The target is a DUF7344 domain-containing protein from Halobacteriales.

Target sequence: MESMILRSRGSRVTDGQTTDARATDSEFSGSESRGEALAGLLSDPHCRYLLAYLRENANPVSVTEAVQYVVAEVTDTTPEDAPEDVQRRVRTWFHHGQLPALDDHGVIEFDPESGTVTLVTDPEGNR

Starting nanobody, numbered sequentially along the chain: QVQLVESGGGLVQAGGSLRLSCAASESINSNYFMGWFRQAPGPEREFVATIRWSSGKTYYRNSVKGRFTISRDNAKNTVYLQMNNMKPEDTAVYYCAAMRGLRSRGADIEIYWGQGTQVTVSS

Folding the sequences together gives this model.
């Protein structure tokens, strides 16, 4: 994005997809470059497990289902035993931080109203 | 444990402006998002805006985009919400939140909440 404030949300069509009503063109306004911001997201084990789940399951995937898997992996439990309070916290982290950021980078498409995610461009092949 | 202290709430006429502040009791590091949620009578807390502490990148609920601006002051460990062109549907208790992700296996997300500040927009 660079030129077009990149992948900010709304009806911008830089990558041929729209996000929901959250508007499209994210701006960098801080000290990190765009490449550093993506690397930071991918260093988060929750995001890495999310991407693994999206690779192995039909998309779109519900955020609730993905969070259960991610929490099971992070806590070394089964999905049935994934702690509910951790799931609530990870869901908040995803919905209002990491999923919008991954969407901005074109890695996923996140629909916050339906609570679904779709893998768009998988960066994890070499990370 | 992080404590969050909100200020700036109050009564404002429709079309008016308010600025909320939220100061953290400890230094906020690069693994945080800070932000604002709100709760009106009825359903759950509603996301308003967050800012990624490391980059300053911001995210907004669609209904407030263009009217509200979240910002930060790193030196003061403080996040602000400038609310312009306020509407009656913005009436709510506004909560500051700080969310931190841990980087190790077994890590949890920590979320700290302020006590909330009432914002009322009269028509």
């Amino acid at each position: 994005m660079e030129s077009m404030i990149l992948r900010s949300r709304g009806s911008r069509v830089t990558d041929g997809q729209t996000t929901d009503a959250r508007a499209t063109d994210s701006e960098f306004s801080g000290s990190e470059s765009r490449g550093e911001a993506l690397a930071g997201l991918l260093s988060d084990p929750h995001c890495r497990y999310l991407l693994a789940y999206l690779r192995e399951n039909a998309n779109p995937v519900s955020v609730t289902e993905a969070v259960q898997y991610v929490v099971a992996e992070v806590t070394d439990t089964t999905p049935e035993d994934a702690p509910e309070d951790v799931q609530r916290r990870v869901r908040t982290w995803f919905h209002h931080g990491q999923l919008p950021a991954l969407d901005d980078h074109g890695v996923i498409e996140f629909d916050p109203e339906s609570g679904t995610v779709t893998l768009v461009t998988d960066p994890e092949g070499n990370r | 444990q992080v404590q969050l202290v909100e200020s700036g709430g109050g009564l404002v006429q429709a079309g008016g402006s308010l600025r909320l502040s939220c100061a953290a009791s400890e230094s906020i590091n690069s693994n945080y998002f800070m932000g604002w949620f709100r709760q009106a009578p009825g359903p759950e807390r509603e996301f308003v805006a967050t800012i990624r502490w490391s980059s300053g990148k911001t995210y907004y609920r669609n209904s407030v985009k263009g009217r509200f601006t979240i910002s930060r002051d790193n030196a003061k460990n403080t996040v602000y919400l400038q609310m312009n062109n306020m509407k009656p549907e913005d009436t709510a208790v506004y909560y500051c939140a700080a969310m931190r992700g841990l980087r190790s296996r077994g890590a949890d997300i920590e979320i700290y909440w302020g006590q909330g500040t009432q914002v009322t927009v009269s028509s």

All structures and binding effects described here are computed predictions, not measurements.

The first variant, G101L in CDR3, is expected to be a much weaker binder than the starting design. Binder G101 only grazes target W93, and with leucine there the complex cannot be modelled reliably. The site may lack room for a side chain, or the loop may need glycine's backbone freedom.

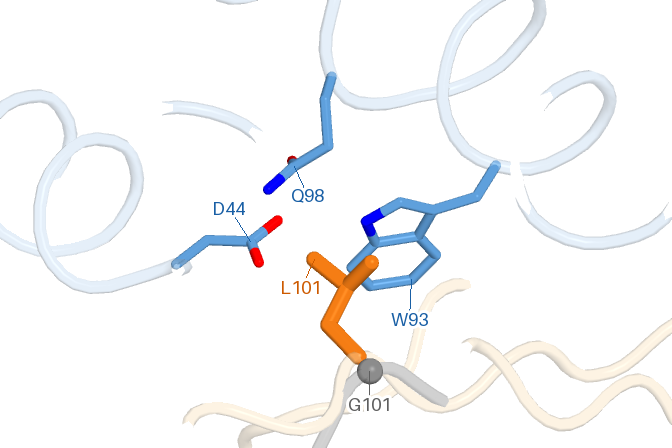
G101L overlaid on the parent's pose near target D44, W93 and Q98, with the old side chain gray, the new one orange and target residues blue. These views use one predicted model apiece and draw its polar contacts as dashes; the text goes by what most predictions agree on, which may be fewer bonds.

F33W, in CDR1, is expected to hurt badly. The parent's phenylalanine lies against target W93 and G97, whereas the tryptophan variant has no dependable binding position. Tryptophan keeps the aromatic character, but its larger ring may not fit this surface.

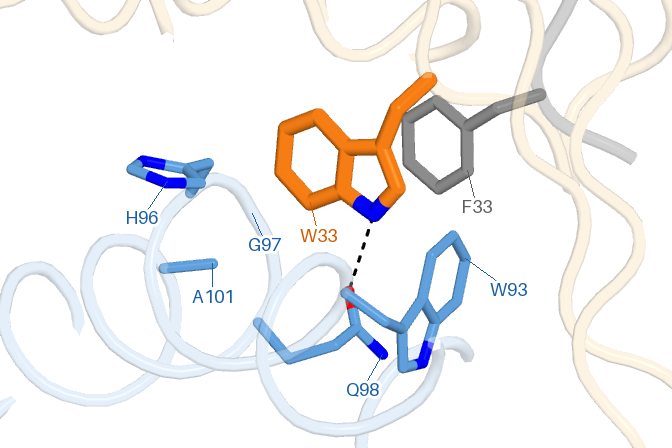
F33W beside target W93, H96, G97, Q98 and A101.

With G106I in CDR3, much weaker binding is expected. Isoleucine, like glycine, only brushes target V74, so the added hydrophobic bulk gains little. The binder also shifts, losing the hydrogen bonds from its R52 to target Q98 and from its Y59 to target D104. These losses in CDR2 plausibly account for the cost.

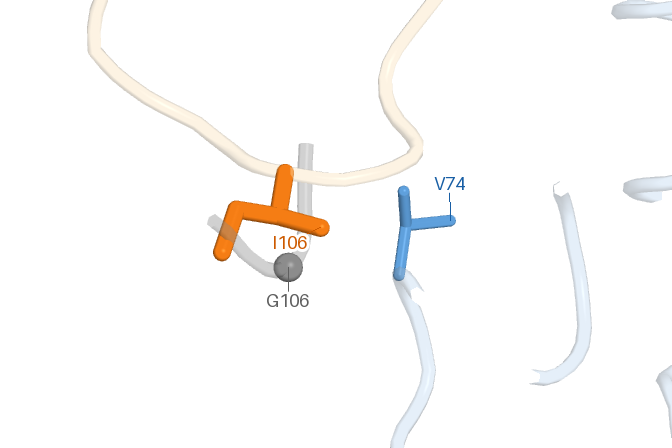
G106I next to target V74.

The CDR2 mutation G56E is expected to hurt. Neither residue holds a lasting contact with the target, although the binder moves and its T50 now rests against target H96. The contacts do not explain the decline.

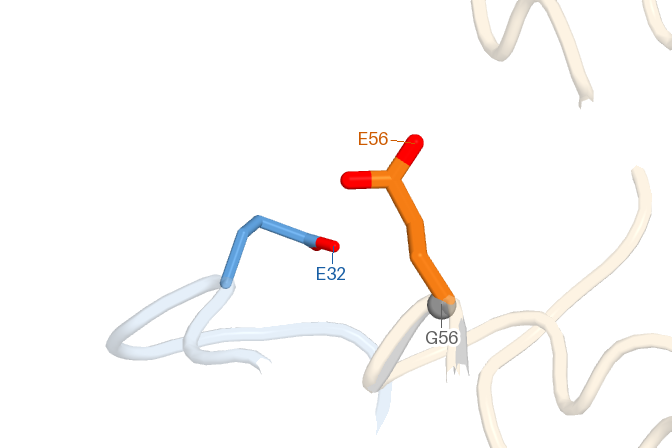
G56E near target E32, with the parent overlaid on the variant's pose.

I109W is expected to give a far weaker binder. In the parent, this CDR3 isoleucine nestles among target H46, R89, V90 and W93, and its backbone hydrogen-bonds to R89. No reliable complex emerges with tryptophan, suggesting that the pocket accepts a branched aliphatic side chain but not a broad, rigid ring.

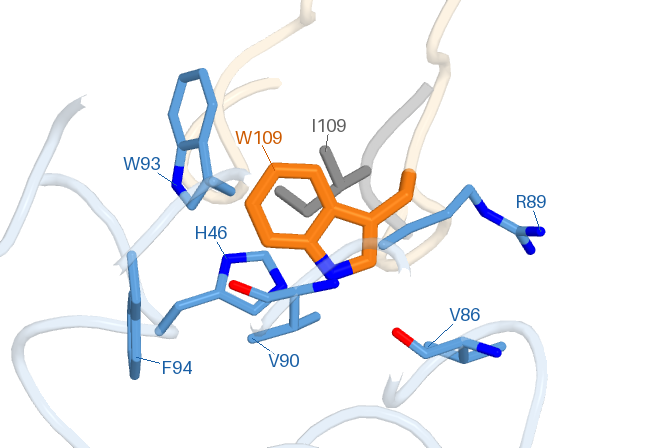
I109W overlaid on the parent's pose among target H46, V86, R89, V90, W93 and F94.

The CDR3 combination L102A+R103W+I111M is expected to help greatly, and it becomes the parent. Binder L102 had no stable contact, while alanine lightly touches target H46. At binder position 103, arginine's hydrogen bond to target S43 gives way to tryptophan packing against S43 and P45. Binder M111 lies against target R89 and T92, as isoleucine did.

The binder also resettles. Its F33 leaves target W93 and gains Q98 and A101, its R52 trades a hydrogen bond with target Q98 for one with the backbone of A37, and its I109 loses the backbone bond to target R89. The gain may reflect a better overall fit, but no single mutation can be credited.

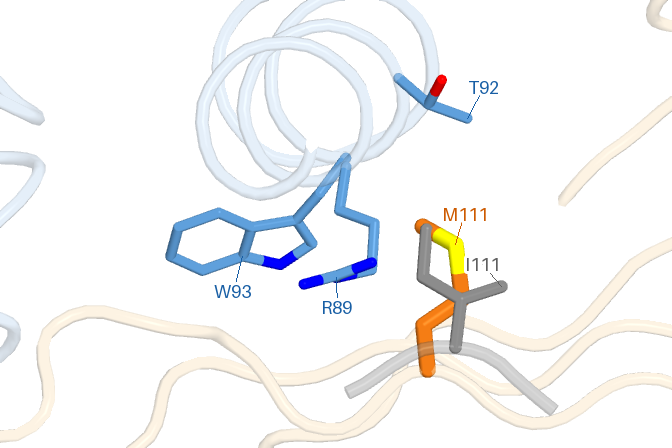
I111M beside target R89, T92 and W93.

On this parent, F33W is expected to hurt severely. Phenylalanine contacts target G97, Q98 and A101, while tryptophan keeps G97 and A101 but loses Q98. The binder moves, and a new salt bridge between its K57 and target D104 evidently does not compensate. The larger ring may push the binder out of its preferred position.

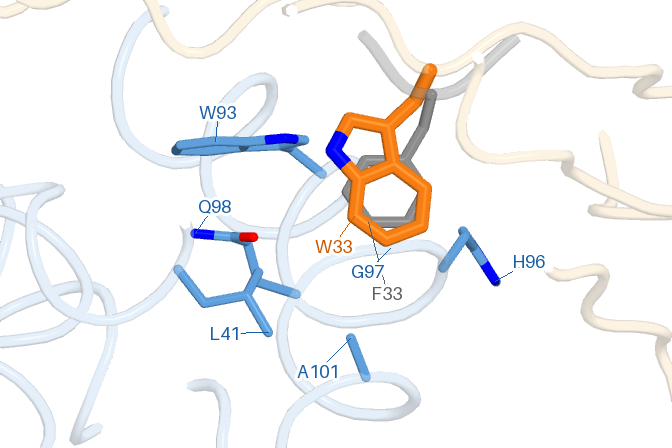
F33W among target L41, W93, H96, G97, Q98 and A101.

F33V+G101Y+D108T is expected to be a much weaker binder, and its placement on the target is uncertain. The mutations remove the binder's F33 ring, put a bulky residue where its G101 skims target D44 and W93, and take away the charge of its D108. That aspartate contacts target V86 and R89 and forms a salt bridge with the latter. Any of the three changes could be responsible.

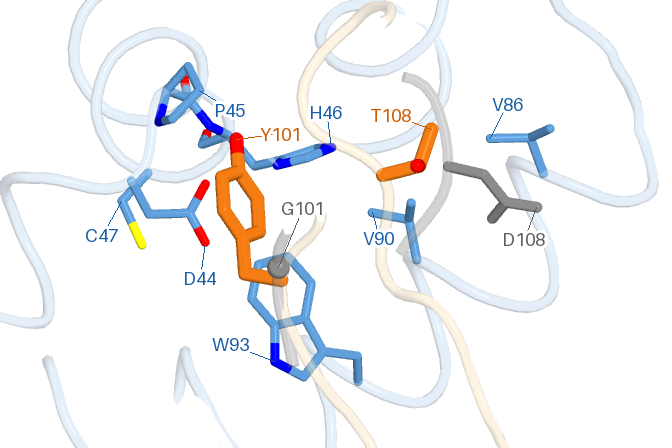
G101Y and D108T overlaid on the parent's pose near target D44, P45, H46, C47, V86, V90 and W93.

A much weaker binder is also expected from F33N+S54L+S55F, which yields no trustworthy complex. Asparagine replaces the binder's aromatic contact with a small polar group. In CDR2, S54 hydrogen-bonds to target E32 and S55 just reaches it, so large hydrophobic replacements may be poor neighbors for that carboxylate. The individual effects cannot be separated.

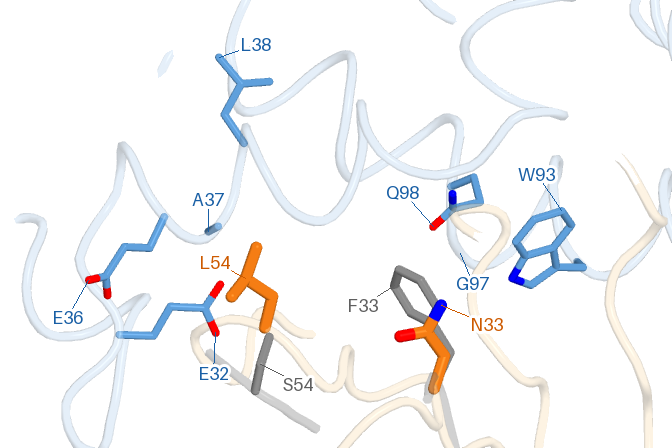
F33N and S54L overlaid on the parent's pose near target E32, E36, A37, L38, W93, G97 and Q98.

S54G is expected to help, and this variant takes over as the parent. The serine's hydrogen bond to target E32 disappears, and glycine makes only glancing contact with target S29 and E32. In the shifted complex, however, the backbone of binder S55 hydrogen-bonds to E32. Glycine may let the CDR2 turn settle more favorably, which would explain how giving up a side-chain bond can pay.

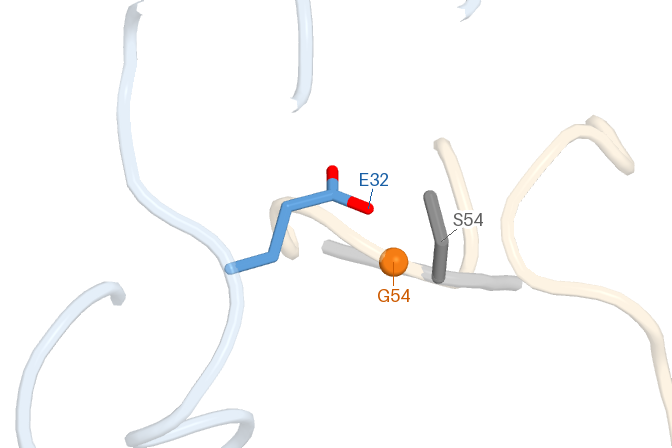
S54G beside target E32.

S55D is expected to hurt substantially. The parent's serine bonds to target E32 through its backbone, which aspartate could in principle also do, yet the variant has no reliable binding position. Repulsion between the two carboxylates is a likely cause.

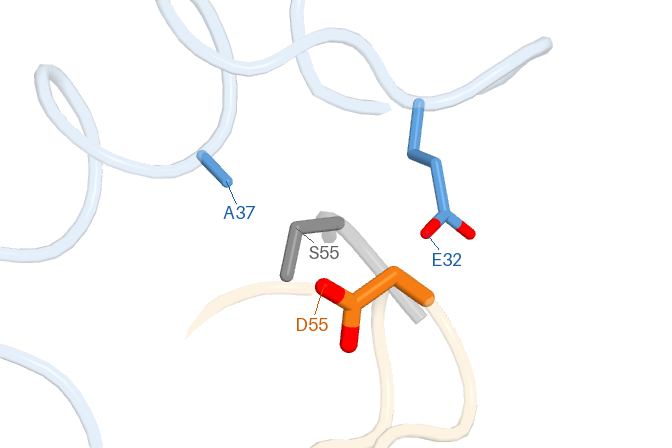
S55D near target E32 and A37.

For F33W+S55D+M99L, a far weaker binder is expected, again without a credible complex. Binder M99 in CDR3 lies against target T92 and W93, and leucine is branched and less adaptable. However, F33W and S55D have each been damaging alone, so little can be inferred about M99L.

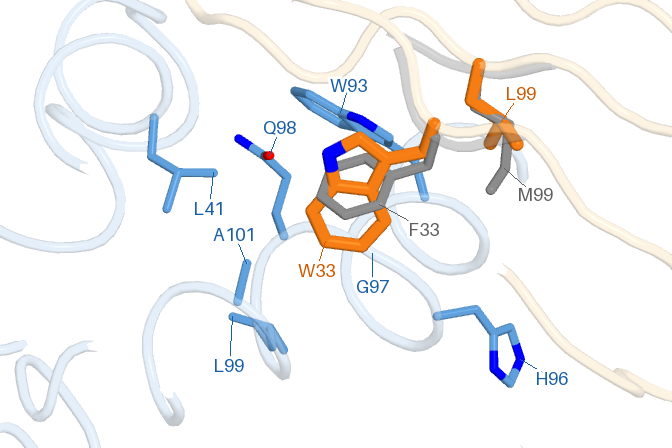
F33W and M99L overlaid on the parent's pose near target L41, W93, H96, G97, Q98, L99 and A101.

F33V+R52W+A102Q is expected to hurt heavily. In the displaced binder, V33 contacts target W93 instead of G97, Q98 and A101. Binder W52 keeps arginine's contact with target L41 and adds Q98, but loses the hydrogen bond to the backbone of A37. Binder Q102 gives up alanine's faint contact with target H46. The lost ring and hydrogen bond are plausible causes, although neither is tested separately.

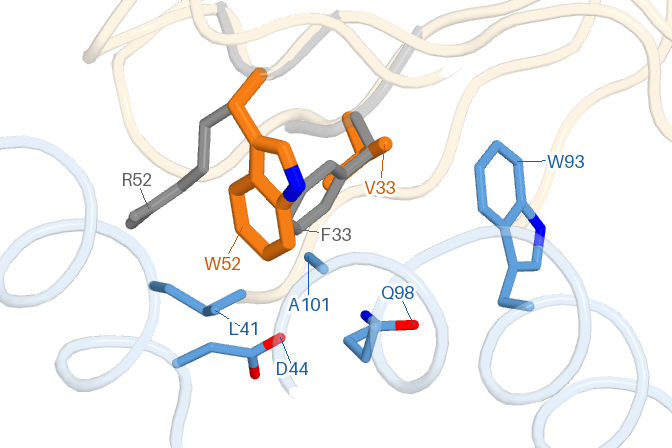
R52W and F33V near target L41, D44, W93, Q98 and A101, with the parent overlaid on the variant's pose.

F33W alone, now on the parent carrying S54G, is expected to be a much weaker binder. Tryptophan lies against target L41, W93 and G97 and hydrogen-bonds to the G97 backbone, but the binder shifts and phenylalanine's contacts with Q98 and A101 are lost. New contacts apparently cannot offset a poor fit at this site.

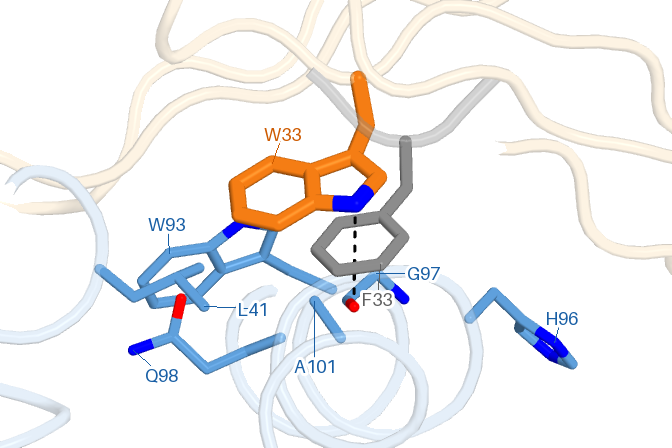
F33W surrounded by target L41, W93, H96, G97, Q98 and A101.

The variant F33Y+G54L+K57G is expected to hurt considerably, and it cannot be placed with confidence. It adds a hydroxyl to the binder ring facing target G97, Q98 and A101, replaces the glycine near target S29 and E32, and removes a lysine that grazes target D104. Crowding at binder position 33 or 54 would fit the earlier results, but the cause remains unresolved.

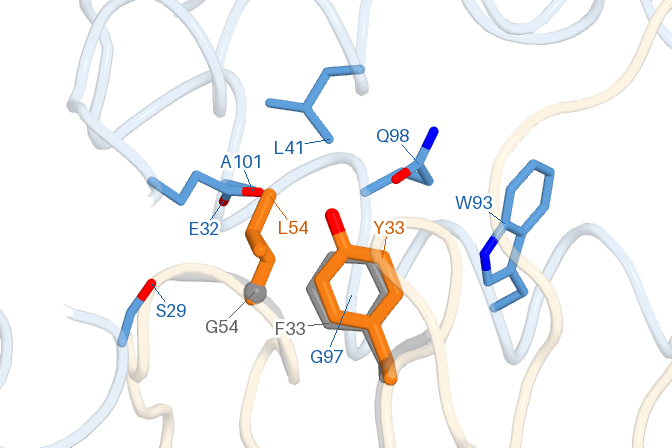
F33Y and G54L overlaid on the parent's pose near target S29, E32, L41, W93, G97, Q98 and A101.

S55I+W103F+D108E is expected to be a weaker binder. Binder I55 loses the backbone bond to target E32 and only skims E32, S33 and A37. Binder F103 brushes target S43 and D44, whereas W103 has no persistent contact in this parent. Binder E108 still touches target V86 but lacks the salt bridge to R89, despite keeping its charge. As the binder shifts, its R52 gains contact with target A101 and a hydrogen bond to H105, while its M99 leaves target T92. The lost polar interactions may outweigh these gains.

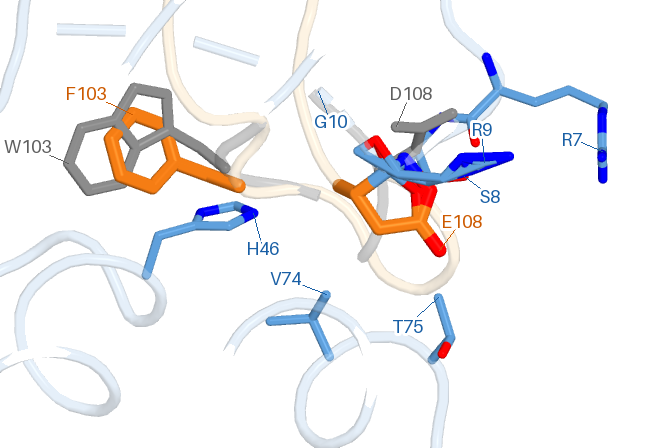
D108E and W103F with target R7, S8, R9, G10, H46, V74 and T75.

The best design overall carries S54G+L102A+R103W+I111M. It is expected to be a much stronger binder than the starting nanobody, and its interface is modelled with confidence.

Final sequence: QVQLVESGGGLVQAGGSLRLSCAASESINSNYFMGWFRQAPGPEREFVATIRWGSGKTYYRNSVKGRFTISRDNAKNTVYLQMNNMKPEDTAVYYCAAMRGAWSRGADIEMYWGQGTQVTVSS

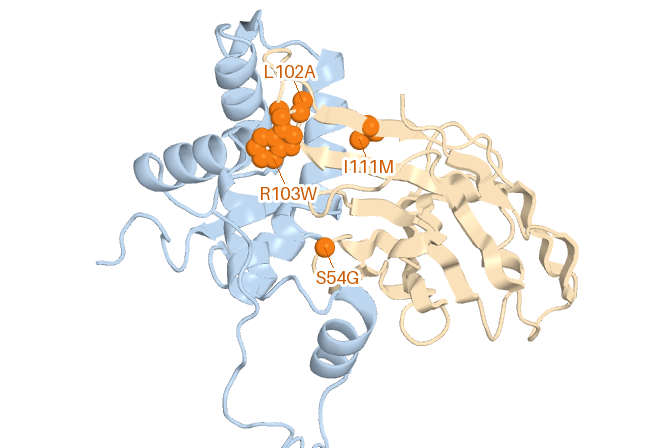
The final complex, with the target pale blue, the binder pale orange and side chains that differ from the start shown as orange spheres.

The predictions favor a binder that covers the target's helical surface from R89 to A101 with well-fitted hydrophobic side chains. Binder F33 meets G97, Q98 and A101, and every variant replacing it fares much worse. Binder I109 fills the pocket formed by H46, R89, V90 and W93, while M99 and M111 cover T92 and its neighbors. Framework F37 and F47 rest against target H96, although neither was varied.

Polar contacts surround this core. Binder D108 pairs with target R89, T50 and R52 bond to the backbones of target H96 and A37, and Y59 bonds to target D104. The backbones of binder S55 and A107 engage target E32 and H46, respectively. Near E32, the predictions favor glycine at binder position 54 and a small, neutral serine at 55. They also favor A102, W103 and M111 as a set, although W103 has no lasting target contact in the final model. They disfavor tryptophan at binder positions 33 and 109, a negative charge at 55, and the larger residues tried in place of G56, G101 and G106.